The starting design is a 73-residue minibinder that lays its first and third helices against a helix-turn-helix domain-containing protein from Streptomyces.

Target: MGGEMLPPDEAGPDDVVLSWQGADVVAVRLPQLADSLDHILAAMERKQGKPLADLDRKAKQEVVRILEARGAFSVRHGVETVASALGVSRFTVYNYLNRDKA

Starting design: SRLSAEQIEKVTNFVRRNAINLREEGISDAEIEELVDLVIAKIEEEYGGNVEIDEDMLGELLEEFVDAALARQ

This is the structural model for those sequences.
């Protein structure tokens, strides 16, 4: 997470509420400069202490999982933006998302 | 083919695993099967049969061919 965690009932209009099995469990307060995917990625890099591209494969997979839960891949060009930040092709991101399973 | 059956299976599975995303980008099912052959041929040309195939390499190769296919549309 690139943001600060808080109780879901304290979430404001700019916070992201995360749900588990139909219940709100935590909210994430993102940087207040913008809600853009680029700012989320920058916040994650600050938390990791290094560029996302330098993460090992397992950590990159976890980043993709977190971003999927946030709806990052519903944003126009979200896959390409995340792929660039992770230093992988978009097909590596698709593979981490597991979207082509039959 | 200079690739082993295991190597061919790895390429095939990687490309077909992306089928839903490829269709969303406008790649037909026929083109998806062509991409399998193109990636295999490219690996054989560049590396021969003695190569460790990883999914990051496959992703980069697939991206190149998909972008070329989309440019023809």
């Amino acid at each position: 997470m690139g943001g600060e965690m808080l109780p879901p009932d304290e979430a404001g209009p700019d916070d992201v509420v995360l749900s588990w099995q139909g219940a709100d469990v935590v909210a994430v307060r993102l940087p207040q400069l913008a809600d853009s995917l680029d700012h989320i990625l920058a916040a994650m890099e600050r938390k990791q202490g290094k560029p996302l591209a330098d993460l090992d494969r397992k950590a990159k997979q976890e980043v993709v999982r977190i971003l999927e839960a946030r709806g990052a891949f519903s944003v126009r060009h979200g896959v390409e933006t995340v792929a660039s930040a992770l230093g992988v092709s978009r097909f590596t991101v698709y593979n981490y998302l597991n979207r082509d399973k039959a | 083919s200079r690739l082993s059956a295991e190597q061919i299976e790895k390429v095939t599975n990687f490309v077909r695993r992306n089928a839903i995303n490829l269709r969303e980008e406008g790649i037909s099912d026929a083109e998806i099967e062509e991409l399998v052959d193109l990636v295999i041929a490219k690996i054989e040309e560049e590396y021969g049969g003695n190569v460790e195939i990883d999914e990051d390499m496959l992703g980069e190769l697939l991206e190149e061919f998909v972008d070329a296919a989309l440019a023809r549309q």

The target's Phe91 sits at the centre of the interface, surrounded by the binder's Phe14, Asn18 and Leu22 from helix 1 and Leu62, Glu63 and Val66 from helix 3. Beside this pocket, the binder's Glu25, Glu63 and Asp67 form salt bridges with target Arg90, while its Glu55 and Asp56 pair with target Arg57. All structures and outcomes here come from computational prediction, with nothing measured in a laboratory.

## Round 1: L22H

Binder Leu22, which rests against target Phe91, becomes histidine. The predicted effect of L22H on binding is strongly unfavorable. The variant has no reliably modelled position on the target, probably because a polar imidazole is a poor substitute for leucine beside a phenyl ring.

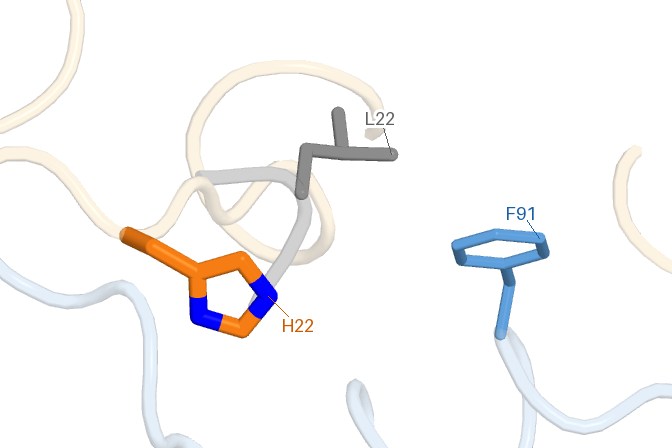
L22H is overlaid on the earlier design's pose beside target Phe91, with the old side chain gray, the new one orange and the target blue. Throughout, dashed lines are the polar contacts of just the one model drawn; the text follows the consensus of the predictions, so the two can differ.

## Round 2: N21Y/D56T

In the binder, Asn21 of helix 1 lies against target Tyr94, and Asp56 of helix 3 pairs with target Arg57. With N21Y/D56T in place, predicted binding is far weaker than for the starting design. No convincing complex forms in the model. Added bulk at 21 or lost charge at 56 could be responsible, and this round cannot separate them.

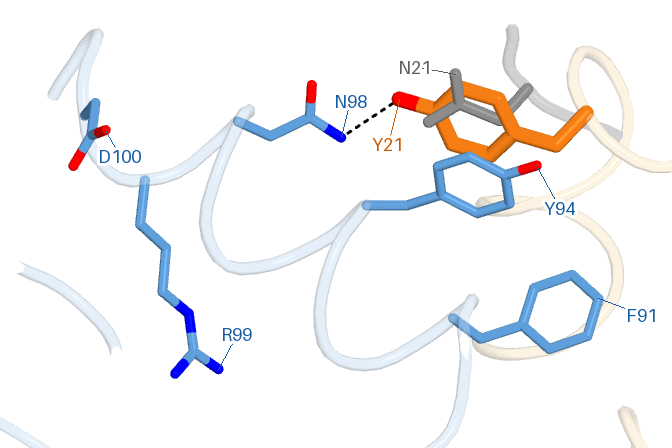
N21Y is shown with target Phe91, Tyr94, Asn98, Arg99 and Asp100.

## Round 3: E63H

Histidine replaces binder Glu63, which touches target Ser89 and Phe91 and holds target Arg90 by both a salt bridge and a hydrogen bond to its backbone. E63H leaves predicted affinity sharply diminished versus the starting design. The binder's placement becomes uncertain, plausibly because a mostly neutral ring cannot do both jobs of the carboxylate.

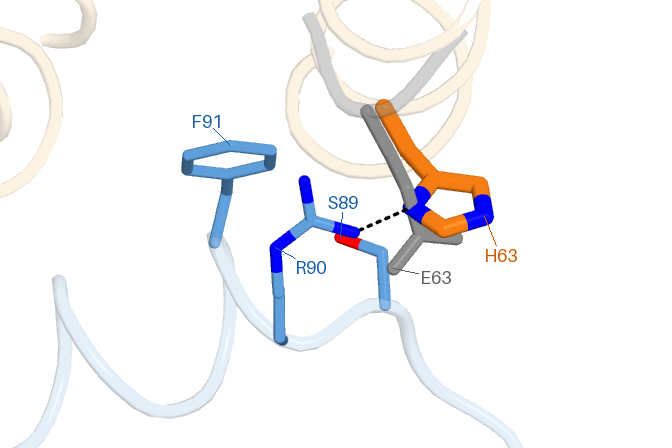
E63H is shown with target Ser89, Arg90 and Phe91.

## Round 4: D56E/G59A

Both swaps fall in binder helix 3, where Asp56 pairs with target Arg57 and Gly59 makes a backbone hydrogen bond to target Ser89. For binding to the target, D56E/G59A is computed to be favorable, and this variant becomes the current lead.

Glu56 keeps the salt bridge, lies along Arg57 and adds a hydrogen bond to target Tyr96. Ala59 keeps the backbone bond and now touches target Phe91 and Thr92. The longer acid probably reaches farther, while the methyl group may fill a small gap and steady the helix. Either swap or both may account for the gain.

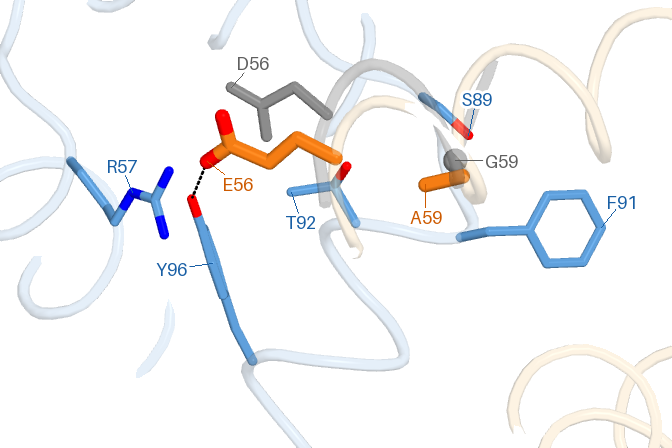
D56E/G59A is shown with target Arg57, Ser89, Phe91, Thr92 and Tyr96.

## Round 5: L22I/E55F

In the current lead, Leu22 touches target Phe91, while Glu55 hydrogen-bonds to target Asn95 and now pairs with target Arg99. With L22I/E55F in place, binding is expected to be much weaker than for the lead. The model finds no dependable arrangement. Isoleucine's branch near the backbone may misfit the pocket, and phenylalanine can make neither of the glutamate's polar contacts, so both swaps are suspect.

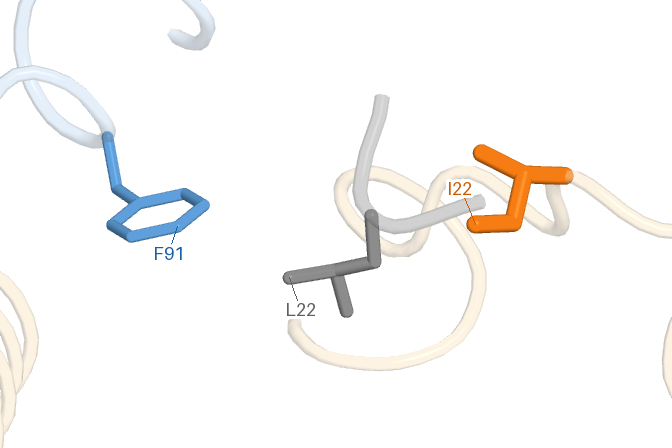
L22I is overlaid on the earlier design's pose beside target Phe91.

## Round 6: N21Y

Binder Asn21, the neighbour of target Tyr94, again becomes tyrosine, this time alone. Modelled affinity after N21Y is greatly diminished versus the current lead, and the binding geometry is unresolved. The tyrosine is therefore enough to do the damage in this background, perhaps because its ring has too little room beside Tyr94.

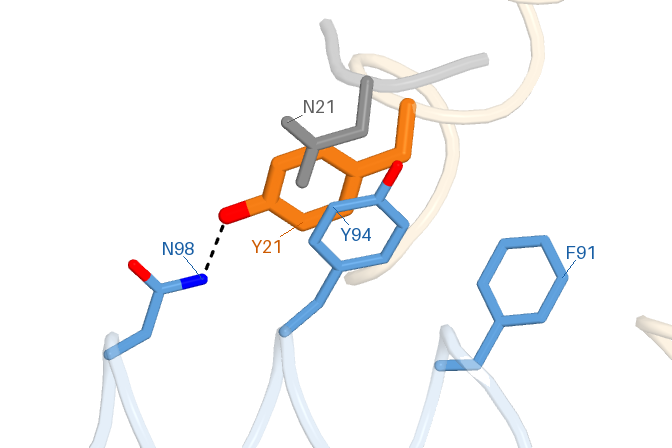
N21Y is shown with target Phe91, Tyr94 and Asn98.

## Round 7: A59M/E63D

Binder Ala59 contacts target Ser89, Phe91 and Thr92, and one turn along, Glu63 grips target Arg90 while touching Ser89 and Phe91. The prediction for A59M/E63D is strongly unfavorable.

Met59 touches target Phe91 and Asn95, and Asp63 still pairs with Arg90, but the binder shifts. Despite some new packing elsewhere, its Glu55 loses the hydrogen bond to Asn95, and its Glu56 loses the bonds to target Arg57 and Tyr96. A longer side chain at 59, a shorter one at 63, or both may move helix 3 out of position.

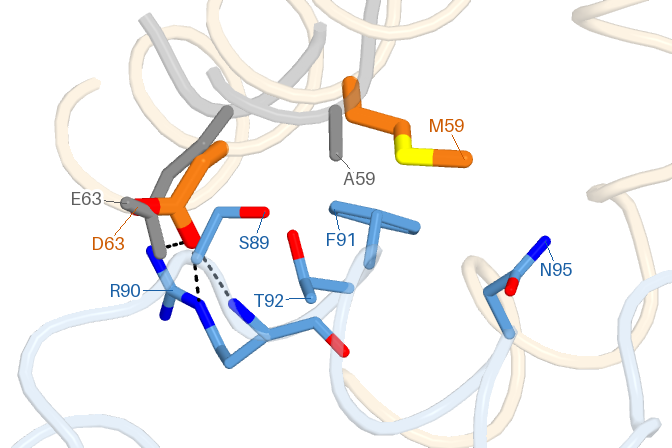
A59M/E63D is shown with target Ser89, Arg90, Phe91, Thr92 and Asn95.

## Round 8: E63D/D67E

Binder Glu63 and Asp67 both form salt bridges with target Arg90, and these swaps shorten the first and lengthen the second. With E63D/D67E in place, computed binding is far weaker than for the current lead. No trustworthy complex emerges. Since total charge is unchanged, the exact placement of the carboxylates seems to matter.

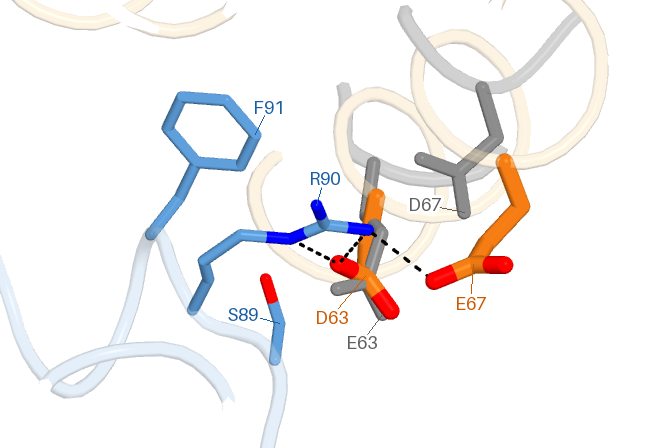
E63D/D67E is shown with target Ser89, Arg90 and Phe91.

## Round 9: N18E/L62K

Binder Asn18 and Leu62, which meet target Phe91 from different helices, become glutamate and lysine. N18E/L62K leaves expected affinity severely diminished versus the current lead. The binder can no longer be placed with confidence. A likely reason is the cost of stripping water from either charged group to bury it beside a nonpolar ring.

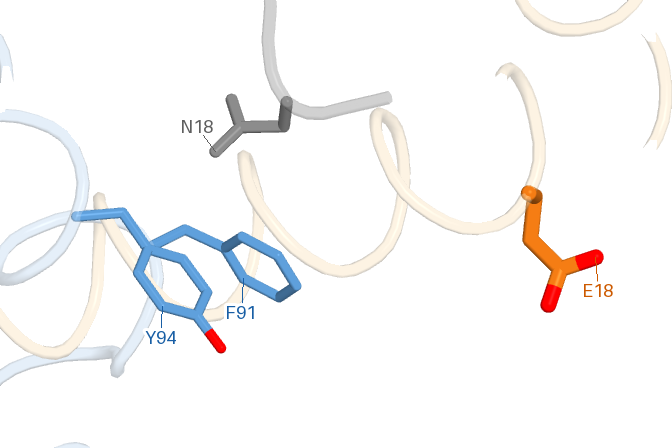
N18E is overlaid on the earlier design's pose beside target Phe91 and Tyr94.

## Round 10: V66W

Tryptophan replaces binder Val66, which touches target Phe91 from helix 3. V66W is predicted to be highly unfavorable for binding. The modelled complex is too uncertain to show new contacts, but the indole is probably too large for the space that valine occupies.

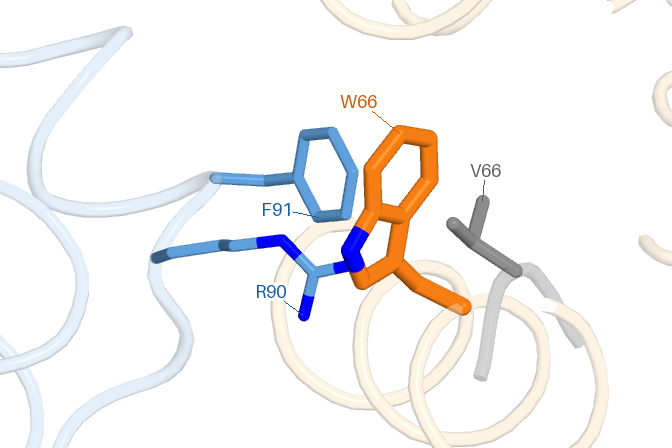
V66W is overlaid on the earlier design's pose beside target Arg90 and Phe91.

## Round 11: A59W/E63L

Binder Ala59 sits against target Phe91 and Thr92, and binder Glu63 engages both the side chain and backbone of target Arg90. With A59W/E63L in place, modelled binding is much weaker than for the current lead. There is no well-defined docking arrangement. Tryptophan may crowd the target, and leucine cannot replace the polar bonds to Arg90, though the share of each is unknown.

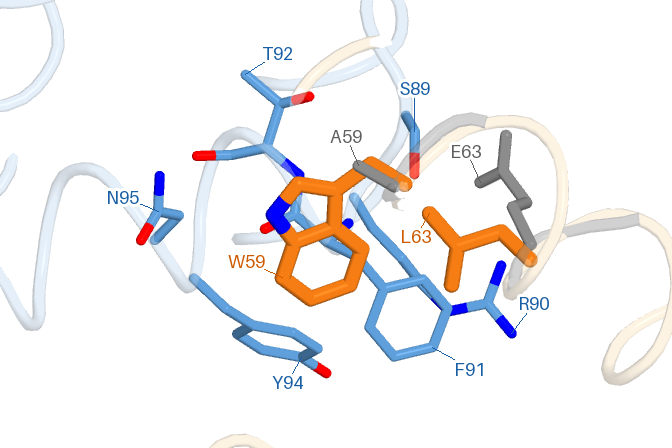
A59W/E63L is overlaid on the earlier design's pose with target Ser89, Arg90, Phe91, Thr92, Tyr94 and Asn95.

## Round 12: A59V

This swap adds two methyl groups to binder Ala59, next to target Ser89, Phe91 and Thr92. Predicted affinity after A59V falls far below that of the current lead, and no reliable complex is found. The gap here appears to fit little more than one methyl group, and valine also suits a helix less well. Crowding would be consistent with the methionine and tryptophan variants too.

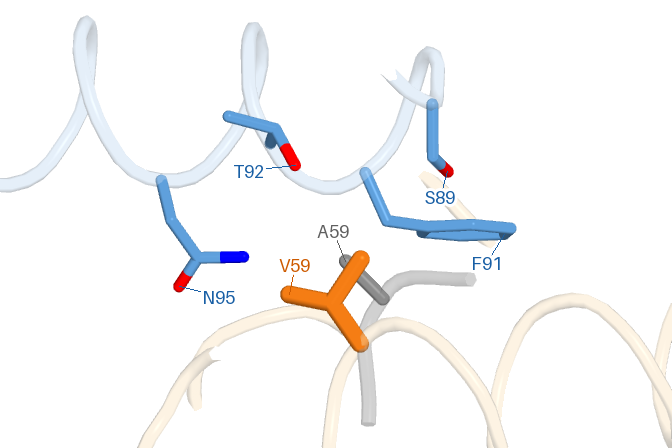
A59V is shown with target Ser89, Phe91, Thr92 and Asn95.

## Round 13: K10Q/E55D

Binder Lys10, in helix 1, has no lasting contact with the target, whereas binder Glu55 bonds to target Asn95 and Arg99. K10Q/E55D has essentially no computed effect on binding, and neither swap is carried forward. Gln10 likewise makes no consistent contact, and Asp55 keeps both bonds while resting against Asn95. Position 55 apparently accepts either length of acid.

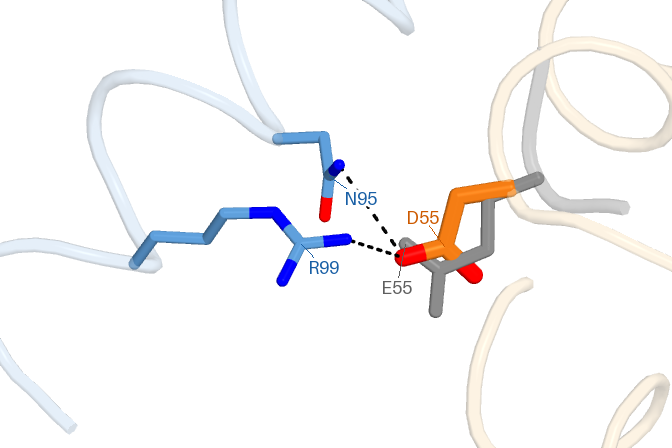
E55D is shown with target Asn95 and Arg99.

## Round 14: L62M

Binder Leu62, part of the wall around target Phe91, becomes methionine. With L62M in place, predicted binding is weaker than for the current lead. Met62 still touches the ring, but binder Glu56 loses its salt bridge to target Arg57. The more flexible side chain may define the pocket less firmly, although the local contacts do not explain that distant loss.

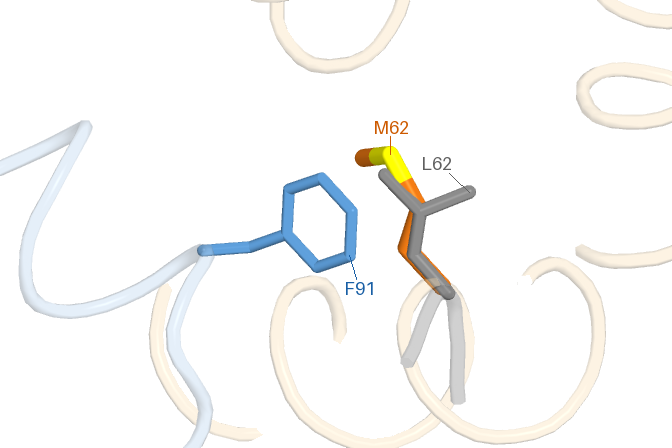
L62M is shown with target Phe91.

## Round 15: N18L

Binder Asn18, which touches target Phe91 from helix 1, becomes leucine. N18L improves predicted affinity over the current lead, and it joins D56E/G59A in the new lead.

Leu18 contacts target Tyr94 and Asn95 as well as Phe91. Binder Arg17 gains packing and a backbone hydrogen bond with target Asn98, though it also comes near the like charge of target Arg99. Leucine is branched like asparagine but nonpolar, so it probably completes the pocket without the cost of burying an amide.

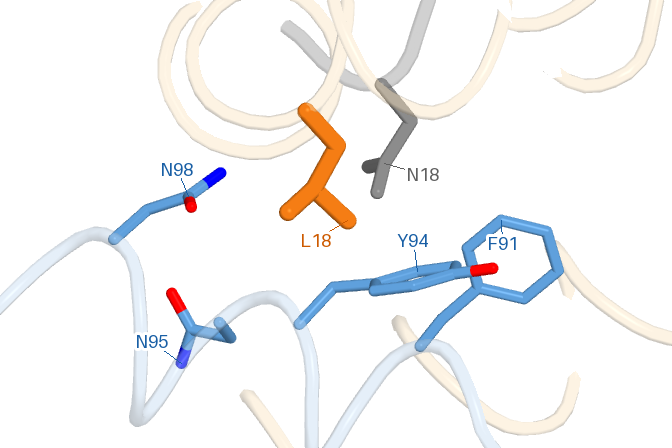
N18L is shown with target Phe91, Tyr94, Asn95 and Asn98.

## Round 16: V66F

Phenylalanine replaces binder Val66 beside target Phe91. The modelled effect of V66F is strongly unfavorable relative to the current lead. Phe66 touches both Phe91 and target Arg90, but binder Asp67 loses its salt bridge to that arginine, and binder Glu63 trades packing against target Ser89 for a hydrogen bond. As with tryptophan, excess bulk is the likely cause, here apparently disturbing the acids around Arg90.

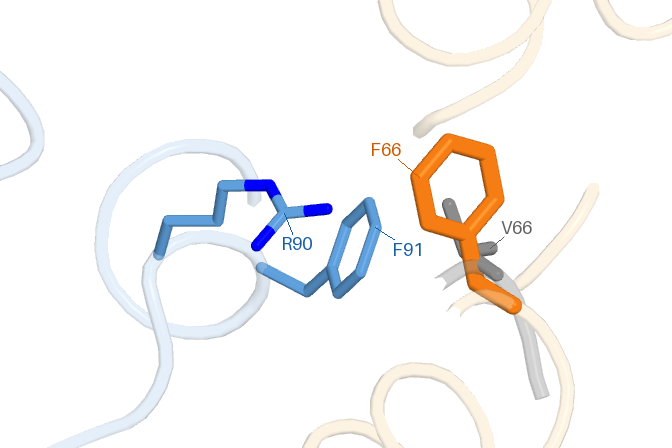
V66F is shown with target Arg90 and Phe91.

## Round 17: E56I

Binder Glu56 lies along target Arg57, pairs with its charge and hydrogen-bonds to target Tyr96. With E56I in place, expected binding is about the same as for the current lead, which keeps its glutamate. Ile56 gives up both polar bonds but rests against target Arg57 and Thr92, suggesting that nonpolar contact can compensate here.

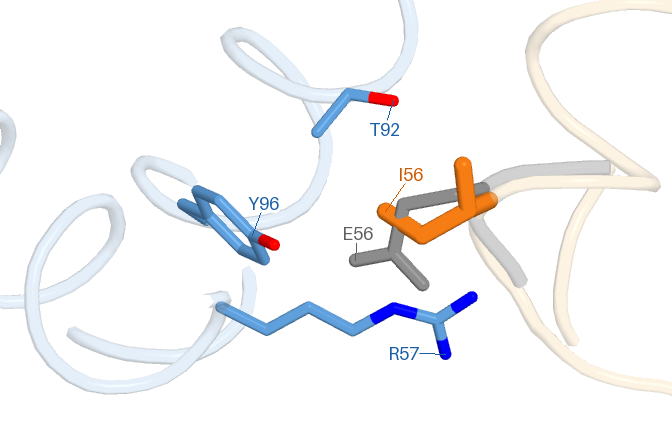
E56I is shown with target Arg57, Thr92 and Tyr96.

## What the target wants from a binder

The best design overall carries N18L/D56E/G59A. It is predicted to bind far better than the starting design, with a confidently modelled interface.

Final design: SRLSAEQIEKVTNFVRRLAINLREEGISDAEIEELVDLVIAKIEEEYGGNVEIDEEMLAELLEEFVDAALARQ

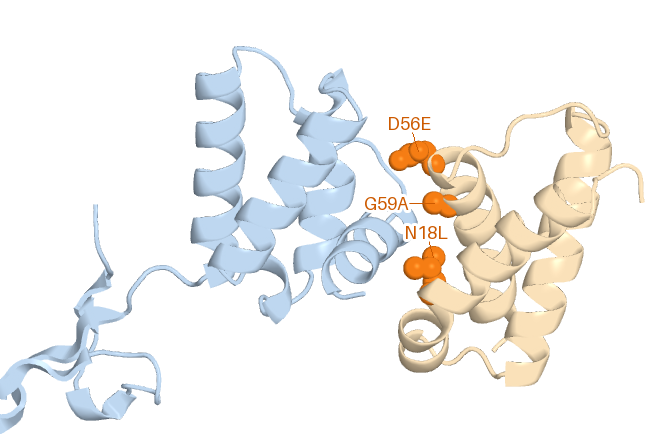
The final complex is shown with the target pale blue, the binder pale orange and the N18L/D56E/G59A side chains as orange spheres.

The predictions favor a close-fitting nonpolar pocket around target Phe91, built from leucines at binder positions 18, 22 and 62, alanine at 59 and valine at 66. Next to it, they favor acids around target Arg90, supplied by binder Glu25, Glu63 and Asp67. Every variant that changes Glu63 fares much worse, while Glu25 is untested. Binder Phe14 and Arg17, also untested, contact target Asn95.

The other end of the helix 3 contact is more tolerant. Binder position 55 accepts glutamate or aspartate opposite target Asn95 and Arg99, and position 56 accepts glutamate or isoleucine against target Arg57.

The predictions argue against side chains larger than alanine at binder position 59, aromatic rings at 21 or 66, histidine at 22 and methionine at 62. Paired swaps also caution against adding charges to the pocket or exchanging the lengths of the acids at 63 and 67. Overall, they favor small adjustments that improve the fit around target Phe91 while preserving the salt bridges to target Arg90.